Substitutions in a nanobody designed against a bacterial Roadblock/LC7 domain-containing protein

Target sequence: MKLHPEAEAFCREKLGGLIDRCEGAYGAILSTIDGNELTAATQRELPTSRIAAMSSSLVALGETMAREARQQACKFVIVENSDGYAVTMRITPRLVLTSFAGKQANLGMLLSSSRATADVIASSVKTS

Starting nanobody, numbered sequentially along the chain: QVQLQESGGGLVQAGGSLRLSCAASGTLSRFSAMGWYRQAPGKEREFVATITRGGSTDYADSVKGRFTISRDNAKNTVYLQMNSLKPEDTAVYYCAVELFLLGEPAYWGQGTQVTVSS

Computed backbone of the complex, before any changes:
Amino acid sequence: MKLHPEAEAFCREKLGGLIDRCEGAYGAILSTIDGNELTAATQRELPTSRIAAMSSSLVALGETMAREARQQACKFVIVENSDGYAVTMRITPRLVLTSFAGKQANLGMLLSSSRATADVIASSVKTS
Amino acid sequence: QVQLQESGGGLVQAGGSLRLSCAASGTLSRFSAMGWYRQAPGKEREFVATITRGGSTDYADSVKGRFTISRDNAKNTVYLQMNSLKPEDTAVYYCAVELFLLGEPAYWGQGTQVTVSS
Repeated sequence: MKLHPEAEAFCREKLGGLIDRCEGAYGAILSTIDGNELTAATQRELPTSRIAAMSSSLVALGETMAREARQQACKFVIVENSDGYAVTMRITPRLVLTSFAGKQANLGMLLSSSRATADVIASSVKTS
Repeated sequence: QVQLQESGGGLVQAGGSLRLSCAASGTLSRFSAMGWYRQAPGKEREFVATITRGGSTDYADSVKGRFTISRDNAKNTVYLQMNSLKPEDTAVYYCAVELFLLGEPAYWGQGTQVTVSS
């Protein structure tokens, strides 16, 4: 599963921009809902293929929990860890964005920056 | 939202050539690709060729060197030049649009028959 070359370059650039604009962010991965990595931008060594697979599972569970709790759409799945954050979100019916930041990052800024990046990518793949 | 109209199919003798055309009505996204798939009787639809708006091409191994895909972005039209045709190329050829993933068509044409006689 691969993006067309021009789409891959665009998405990788936008992921890099997320990392650059969000202090403390060190990784961002674009993947399919089926867990296939499409592209990534990283400043640390990350097992991006395995994370893409885990992100698919996180989104599925988050969406199921939201439905069971009658909370409608799942916006984010947030994993707060001792040394940082992971945020996973579905950005289109087919695409998932996962971002990572260190413990010094502002979680609110990570969430808003991730959503902004997701929206730009989602709009680029639609027909008009 | 996007409609595709194929033309150029027909009957040709082995070793001959045909040129297929497909015009898209509507607006395609900047990263979309247009291309061709084919389906022979009793077989599954298979990839033939794609071309992106930027001109990047991809071909099935079975047609490399014989088929050439091109596009006219001003006309939103894609062309498939099919040379050195073989009876095995006999199929219904479908124009397709892929939005952003390789091998994942979102829109299809109605198809045009290509028949290669021996």

All structures and effects on binding described here are computed, and none is measured in a laboratory.

1. Changing serine 29 to tyrosine in CDR1 and leucine 102 to isoleucine in CDR3 is predicted to improve binding. Where serine only grazed the target, the larger ring rests against its Lys126 and Thr127. Ile102 keeps the backbone hydrogen bond to target Lys2 and adds contact with Leu3. Either substitution may be responsible, and this design becomes the reference for comparison.

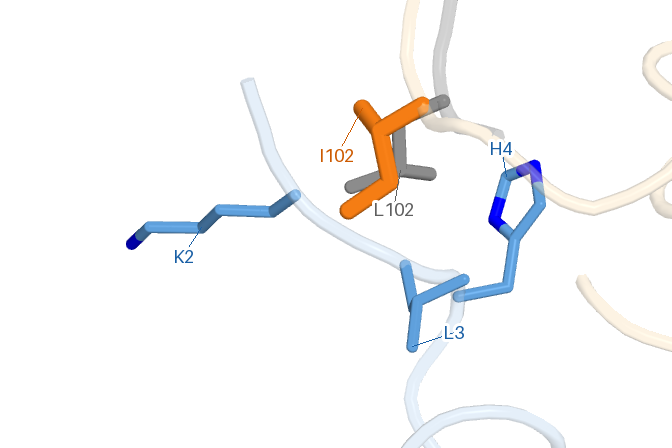
Leucine 102 to isoleucine beside target Lys2, Leu3 and His4, with the old side chain gray, the new one orange and the target blue. Throughout, dashed lines are the polar contacts of just the one model drawn; the discussion ignores those that don't recur across predictions.

2. With phenylalanine 31 to leucine and arginine 53 to tyrosine (CDR2), computed binding goes down. Leu31 retains the target's Ala7, Phe10 and Ser124 but loses Glu6, which Tyr53 only brushes. Binder Thr52 also loses its packing against target His4 and Glu6. Looser cover of this patch may explain the result, and neither substitution is kept.

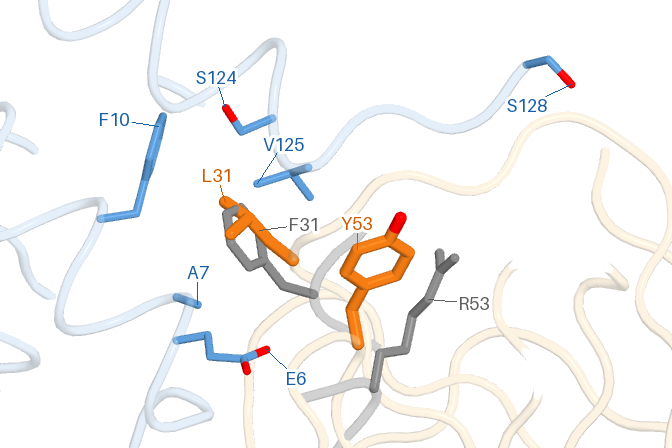
Phenylalanine 31 to leucine and arginine 53 to tyrosine, with target Glu6, Ala7, Phe10 and Ser124.

3. Returning tyrosine 29 to serine, together with glutamate 98 to aspartate in CDR3, gives a predicted loss. Ser29 touches target Thr127 but no longer Lys126. Asp98, one carbon shorter than glutamate, stays against target His4 without hydrogen bonding to it. Both side chains plausibly lack reach, and the reference stands.

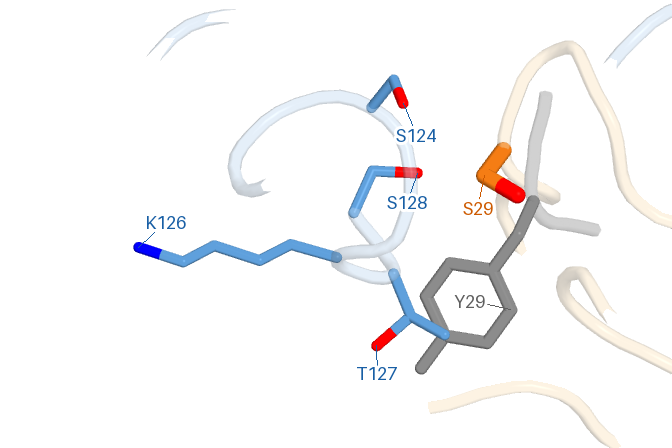
Tyrosine 29 to serine near target Ser124, Lys126, Thr127 and Ser128.

4. Serine 56 to lysine in CDR2, with isoleucine 102 back to leucine, is predicted to impair binding severely. Leu102 makes the same contacts as isoleucine. Lys56 settles against target Pro5, while binder Thr52 loses its packing with target His4 and Glu6. The long lysine may disturb CDR2, though its effect is not isolated.

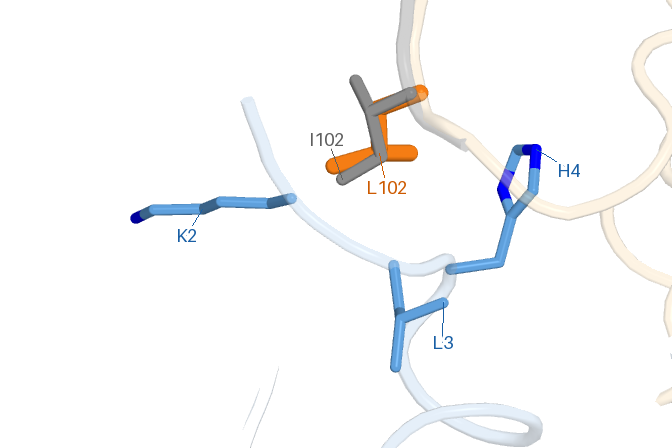
Isoleucine 102 to leucine beside target Lys2, Leu3 and His4.

5. Computed binding goes down with threonine 27 to serine and threonine 52 to aspartate. Position 27 gives up only a marginal contact with target Ser128. Thr52 lay against the target's His4 and Glu6 and hydrogen bonded to the latter, whereas aspartate places a negative charge beside that acid. Repulsion is a likely cause, and the reference is unchanged.

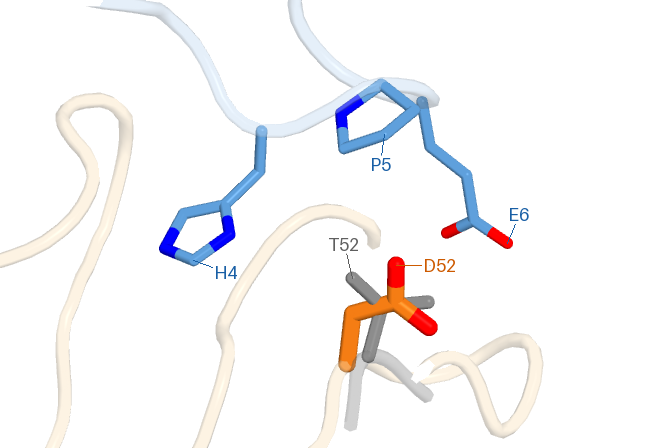
Threonine 52 to aspartate near target His4, Pro5 and Glu6.

6. Isoleucine 102 to arginine, alone, brings a predicted gain. Arginine preserves the backbone hydrogen bond to target Lys2 and the contacts with Lys2, Leu3 and His4, although it puts a positive charge near that lysine. Elsewhere, binder Ser56 replaces Gly54 in hydrogen bonding to target Glu6. The contacts do not readily explain the gain. This design is the new reference.

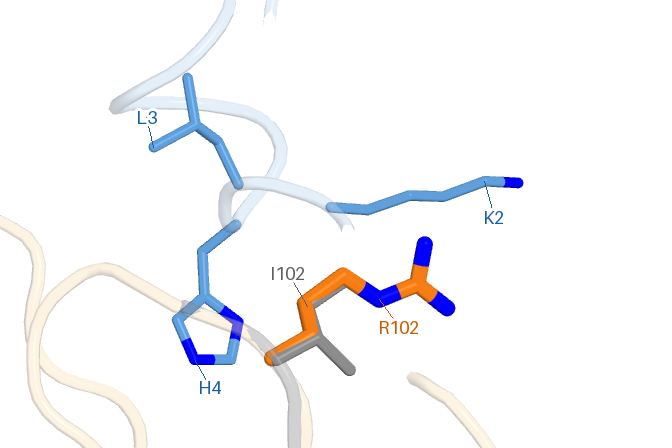
Isoleucine 102 to arginine beside target Lys2, Leu3 and His4.

7. A large predicted loss follows threonine 52 to leucine and leucine 99 to valine. The complex cannot be modelled reliably, so the new contacts are unknown. Leucine lacks the hydroxyl that Thr52 offered target Glu6, and valine may be too short to reach target Lys126, Thr127 and Ser128 as Leu99 did. Both are discarded.

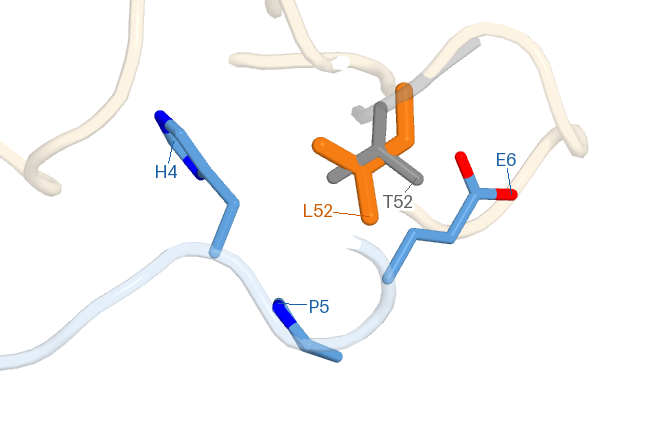
Threonine 52 to leucine near target His4, Pro5 and Glu6.

8. With phenylalanine 31 to glutamate and leucine 99 to proline, computed binding goes down sharply, and the nanobody's placement is again uncertain. Phe31 covered the target's Glu6, Ala7, Phe10, Ser124 and Val125, a partly nonpolar, partly acidic surface that should suit glutamate poorly. Proline removes a backbone NH and may distort CDR3. The reference stays.

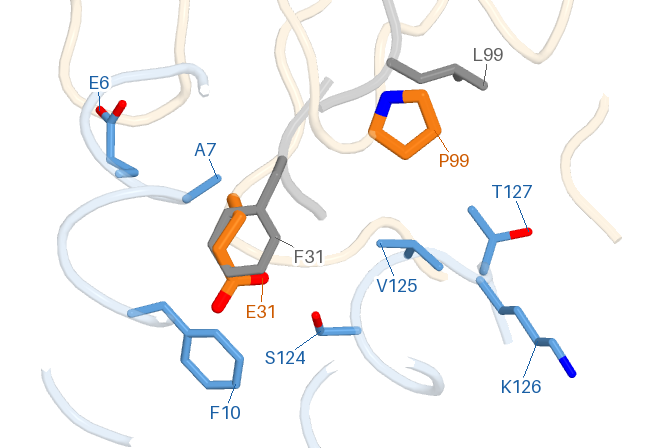
Phenylalanine 31 to glutamate and leucine 99 to proline, with target Glu6, Phe10, Lys126 and Thr127.

9. Leucine 101 to phenylalanine and arginine 102 to tyrosine are together predicted to improve binding. Phe101 loses a backbone hydrogen bond to target His4 but keeps Met1, Leu3 and Leu38 and extends to Arg94, Leu95 and Thr127, apparently filling this largely nonpolar site better. Tyr102 gives up target Leu3, keeps the backbone bond to Lys2 and removes the like charge. Binder Tyr29 also gains a hydrogen bond to the backbone of target Ser124. The pair, whose shares cannot be separated, enters the reference.

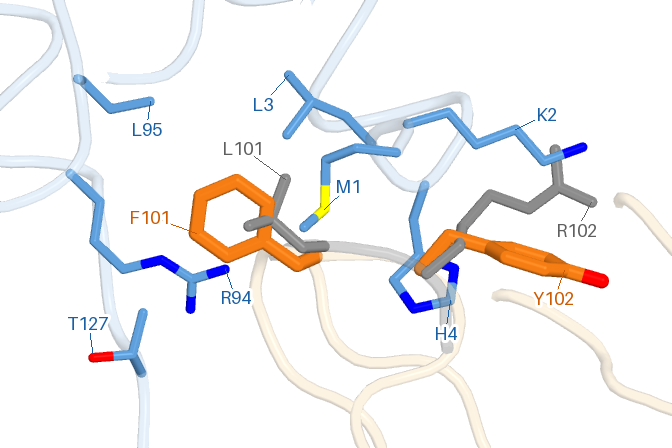
Leucine 101 to phenylalanine and arginine 102 to tyrosine, with target Met1, Lys2, Leu3, Arg94 and Leu95.

10. Tyrosine 29 to phenylalanine with phenylalanine 101 to tryptophan produces a large predicted loss. Without its hydroxyl, residue 29 loses hydrogen bonds to the backbone of target Ser124 and Lys126 and touches only Ser124. Trp101 reaches target Thr32 but leaves Thr127, and binder Leu99 and Phe100 lose their hold on target Lys126. A weaker grip on the target's C-terminal end may be the cause. Neither is retained.

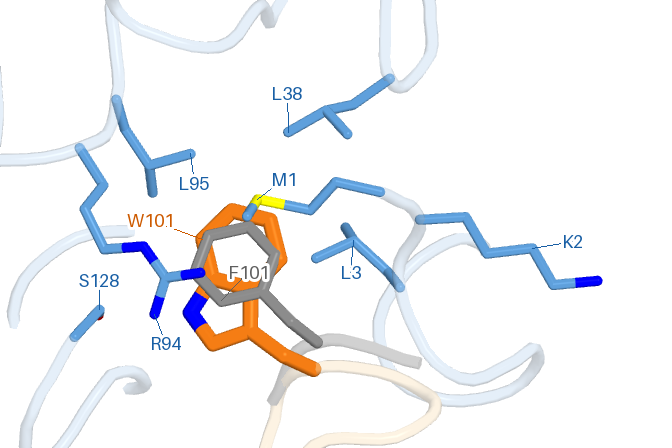
Phenylalanine 101 to tryptophan among target Met1, Leu3, Leu38, Arg94 and Leu95.

11. On its own, phenylalanine 100 to aspartate is predicted to impair binding greatly. The backbone hydrogen bonds to target His4 and Lys126 survive, and aspartate adds another to Lys126, but contacts with Leu3, Cys11 and Leu95 disappear. An extra polar bond seemingly cannot pay for replacing a ring with a charge in this hydrophobic pocket. Phe100 remains.

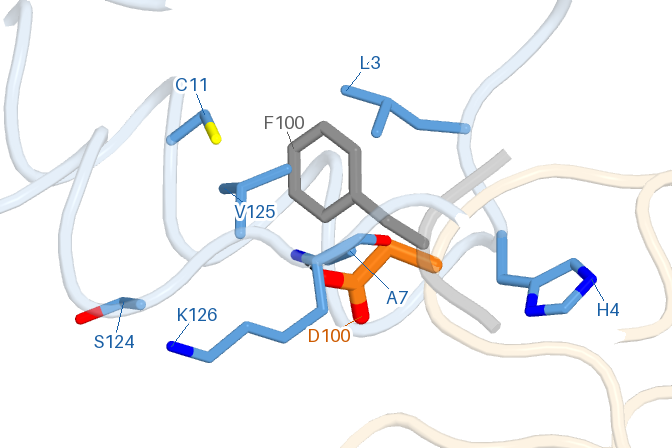
Phenylalanine 100 to aspartate among target Leu3, Ala7, Cys11, Val125 and Lys126.

12. Computed binding goes down steeply with tyrosine 29 to arginine and serine 56 to arginine. Arg29 trades the target's Ser124, Val125 and Lys126 for Thr127 and Ser128, hydrogen bonding to the Thr127 backbone. Arg56 meets target Pro5, while binder Leu99 loses target His4, Lys126 and Thr127. The new contacts appear to be poor compensation, and the reference holds.

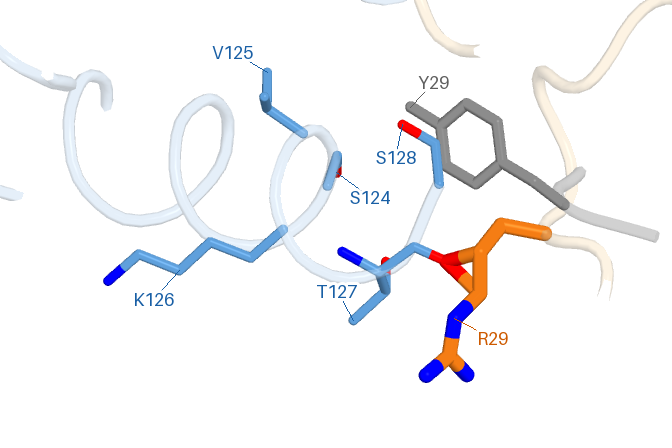
Tyrosine 29 to arginine along target Ser124 to Ser128.

13. Threonine 50 to asparagine in CDR2, with phenylalanine 101 to tyrosine, gives a large predicted loss. Asn50 merely skims target His4, where threonine had no steady contact. Tyr101 loses target Leu38 and Thr127, suggesting that the hydroxyl fits this site poorly, although the asparagine may contribute. Both are dropped.

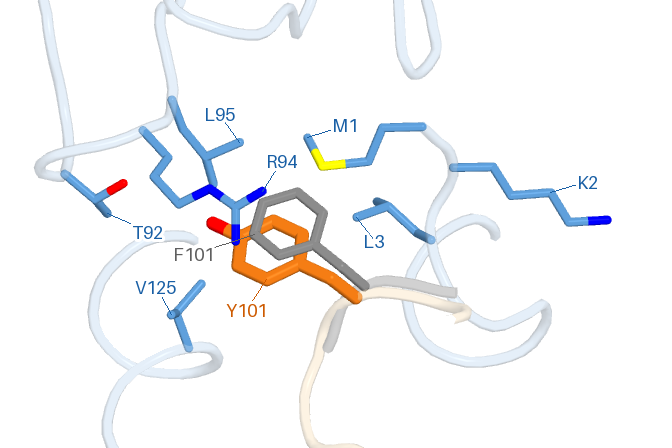
Phenylalanine 101 to tyrosine among target Met1, Leu3, Arg94 and Leu95.

14. Combining tyrosine 29 to leucine with serine 56 to arginine is predicted to impair binding strongly. Neither new residue holds a lasting contact, and binder Leu99 again loses target His4, Lys126 and Thr127. Leucine has neither the reach nor the hydroxyl of tyrosine, but Arg56, shared with design 12, could also matter. The reference is kept.

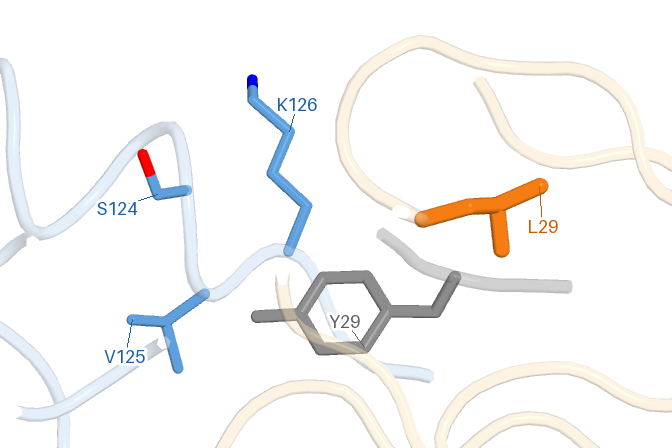
Tyrosine 29 to leucine near target Ser124, Val125 and Lys126.

15. With arginine 53 to leucine alone, computed binding goes down markedly. Arginine only grazed target Glu6, and leucine makes no steady contact. Binder Glu98 and Phe100 lose packing with target His4 and Leu95, respectively. The direct contacts hardly explain so large an effect, which might reflect lost long-range attraction to Glu6 or an altered loop shape. Arg53 stays.

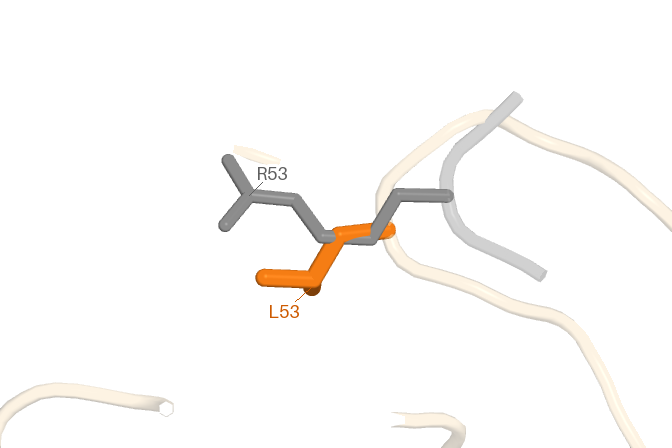
Arginine 53 to leucine, with no target residue close enough to be drawn.

16. Glutamate 98 to aspartate with leucine 99 to arginine leads to a large predicted loss, and no dependable arrangement of the complex emerges. Aspartate may again fall short of hydrogen bonding to target His4, and arginine would bring a positive charge to where Leu99 lay against target Lys126 and Thr127. Neither is carried forward.

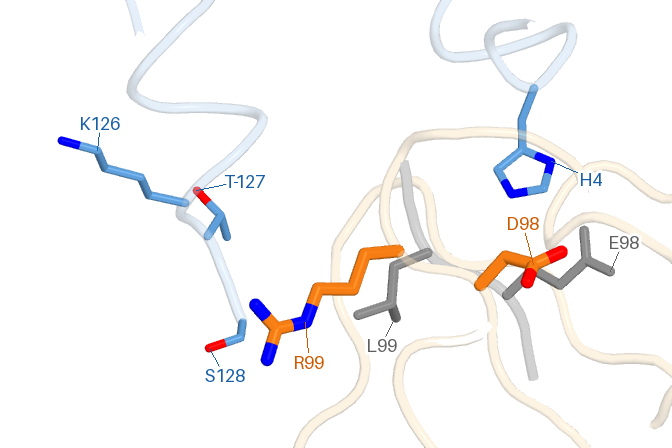
Leucine 99 to arginine and glutamate 98 to aspartate, with target His4, Lys126, Thr127 and Ser128.

Design 9 is the best overall. It differs from the start at Tyr29, Phe101 and Tyr102, has a confidently modelled interface and is predicted to bind far better.

Final sequence: QVQLQESGGGLVQAGGSLRLSCAASGTLYRFSAMGWYRQAPGKEREFVATITRGGSTDYADSVKGRFTISRDNAKNTVYLQMNSLKPEDTAVYYCAVELFFYGEPAYWGQGTQVTVSS

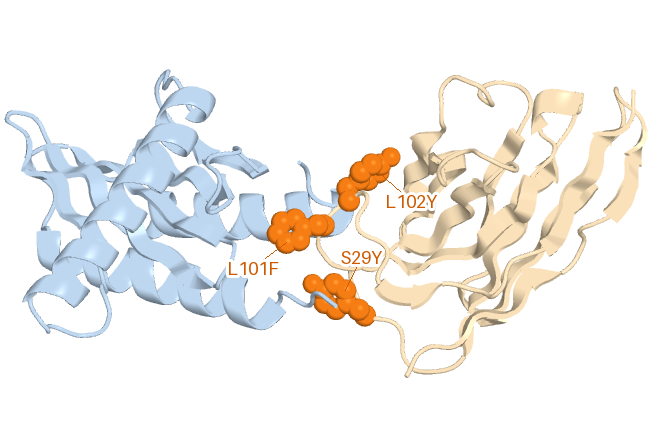
The final complex, with the target pale blue, the binder pale orange and the side chains that differ from the start as orange spheres.

The predictions favor a binder that holds both ends of the target chain, chiefly through CDR3. Binder Phe100 fills the pocket lined by target Leu3, Ala7, Cys11, Leu95 and Val125, and Phe101 covers the adjoining surface around Met1 and Leu38. Both positions favor a nonpolar ring. Position 102 bonds to target Lys2 through its backbone and accepts varied side chains, with tyrosine in the best design. Binder Glu98 hydrogen bonds to target His4, Leu99 lies against target Lys126 and Thr127, and binder Glu104 forms a salt bridge with target Arg94.

In the other loops, the predictions favor tyrosine at 29 to hydrogen bond with the target's C-terminal backbone, phenylalanine at 31 against target Phe10, a small hydroxyl-bearing residue at 52 for target Glu6, and arginine at 53. They argue most directly against aspartate at 100 and leucine at 53. On the weaker evidence of paired substitutions, they also disfavor acids at 31 or 52, long basic side chains at 56, a shorter acid at 98, replacement of Leu99, and a larger or more polar ring at 101.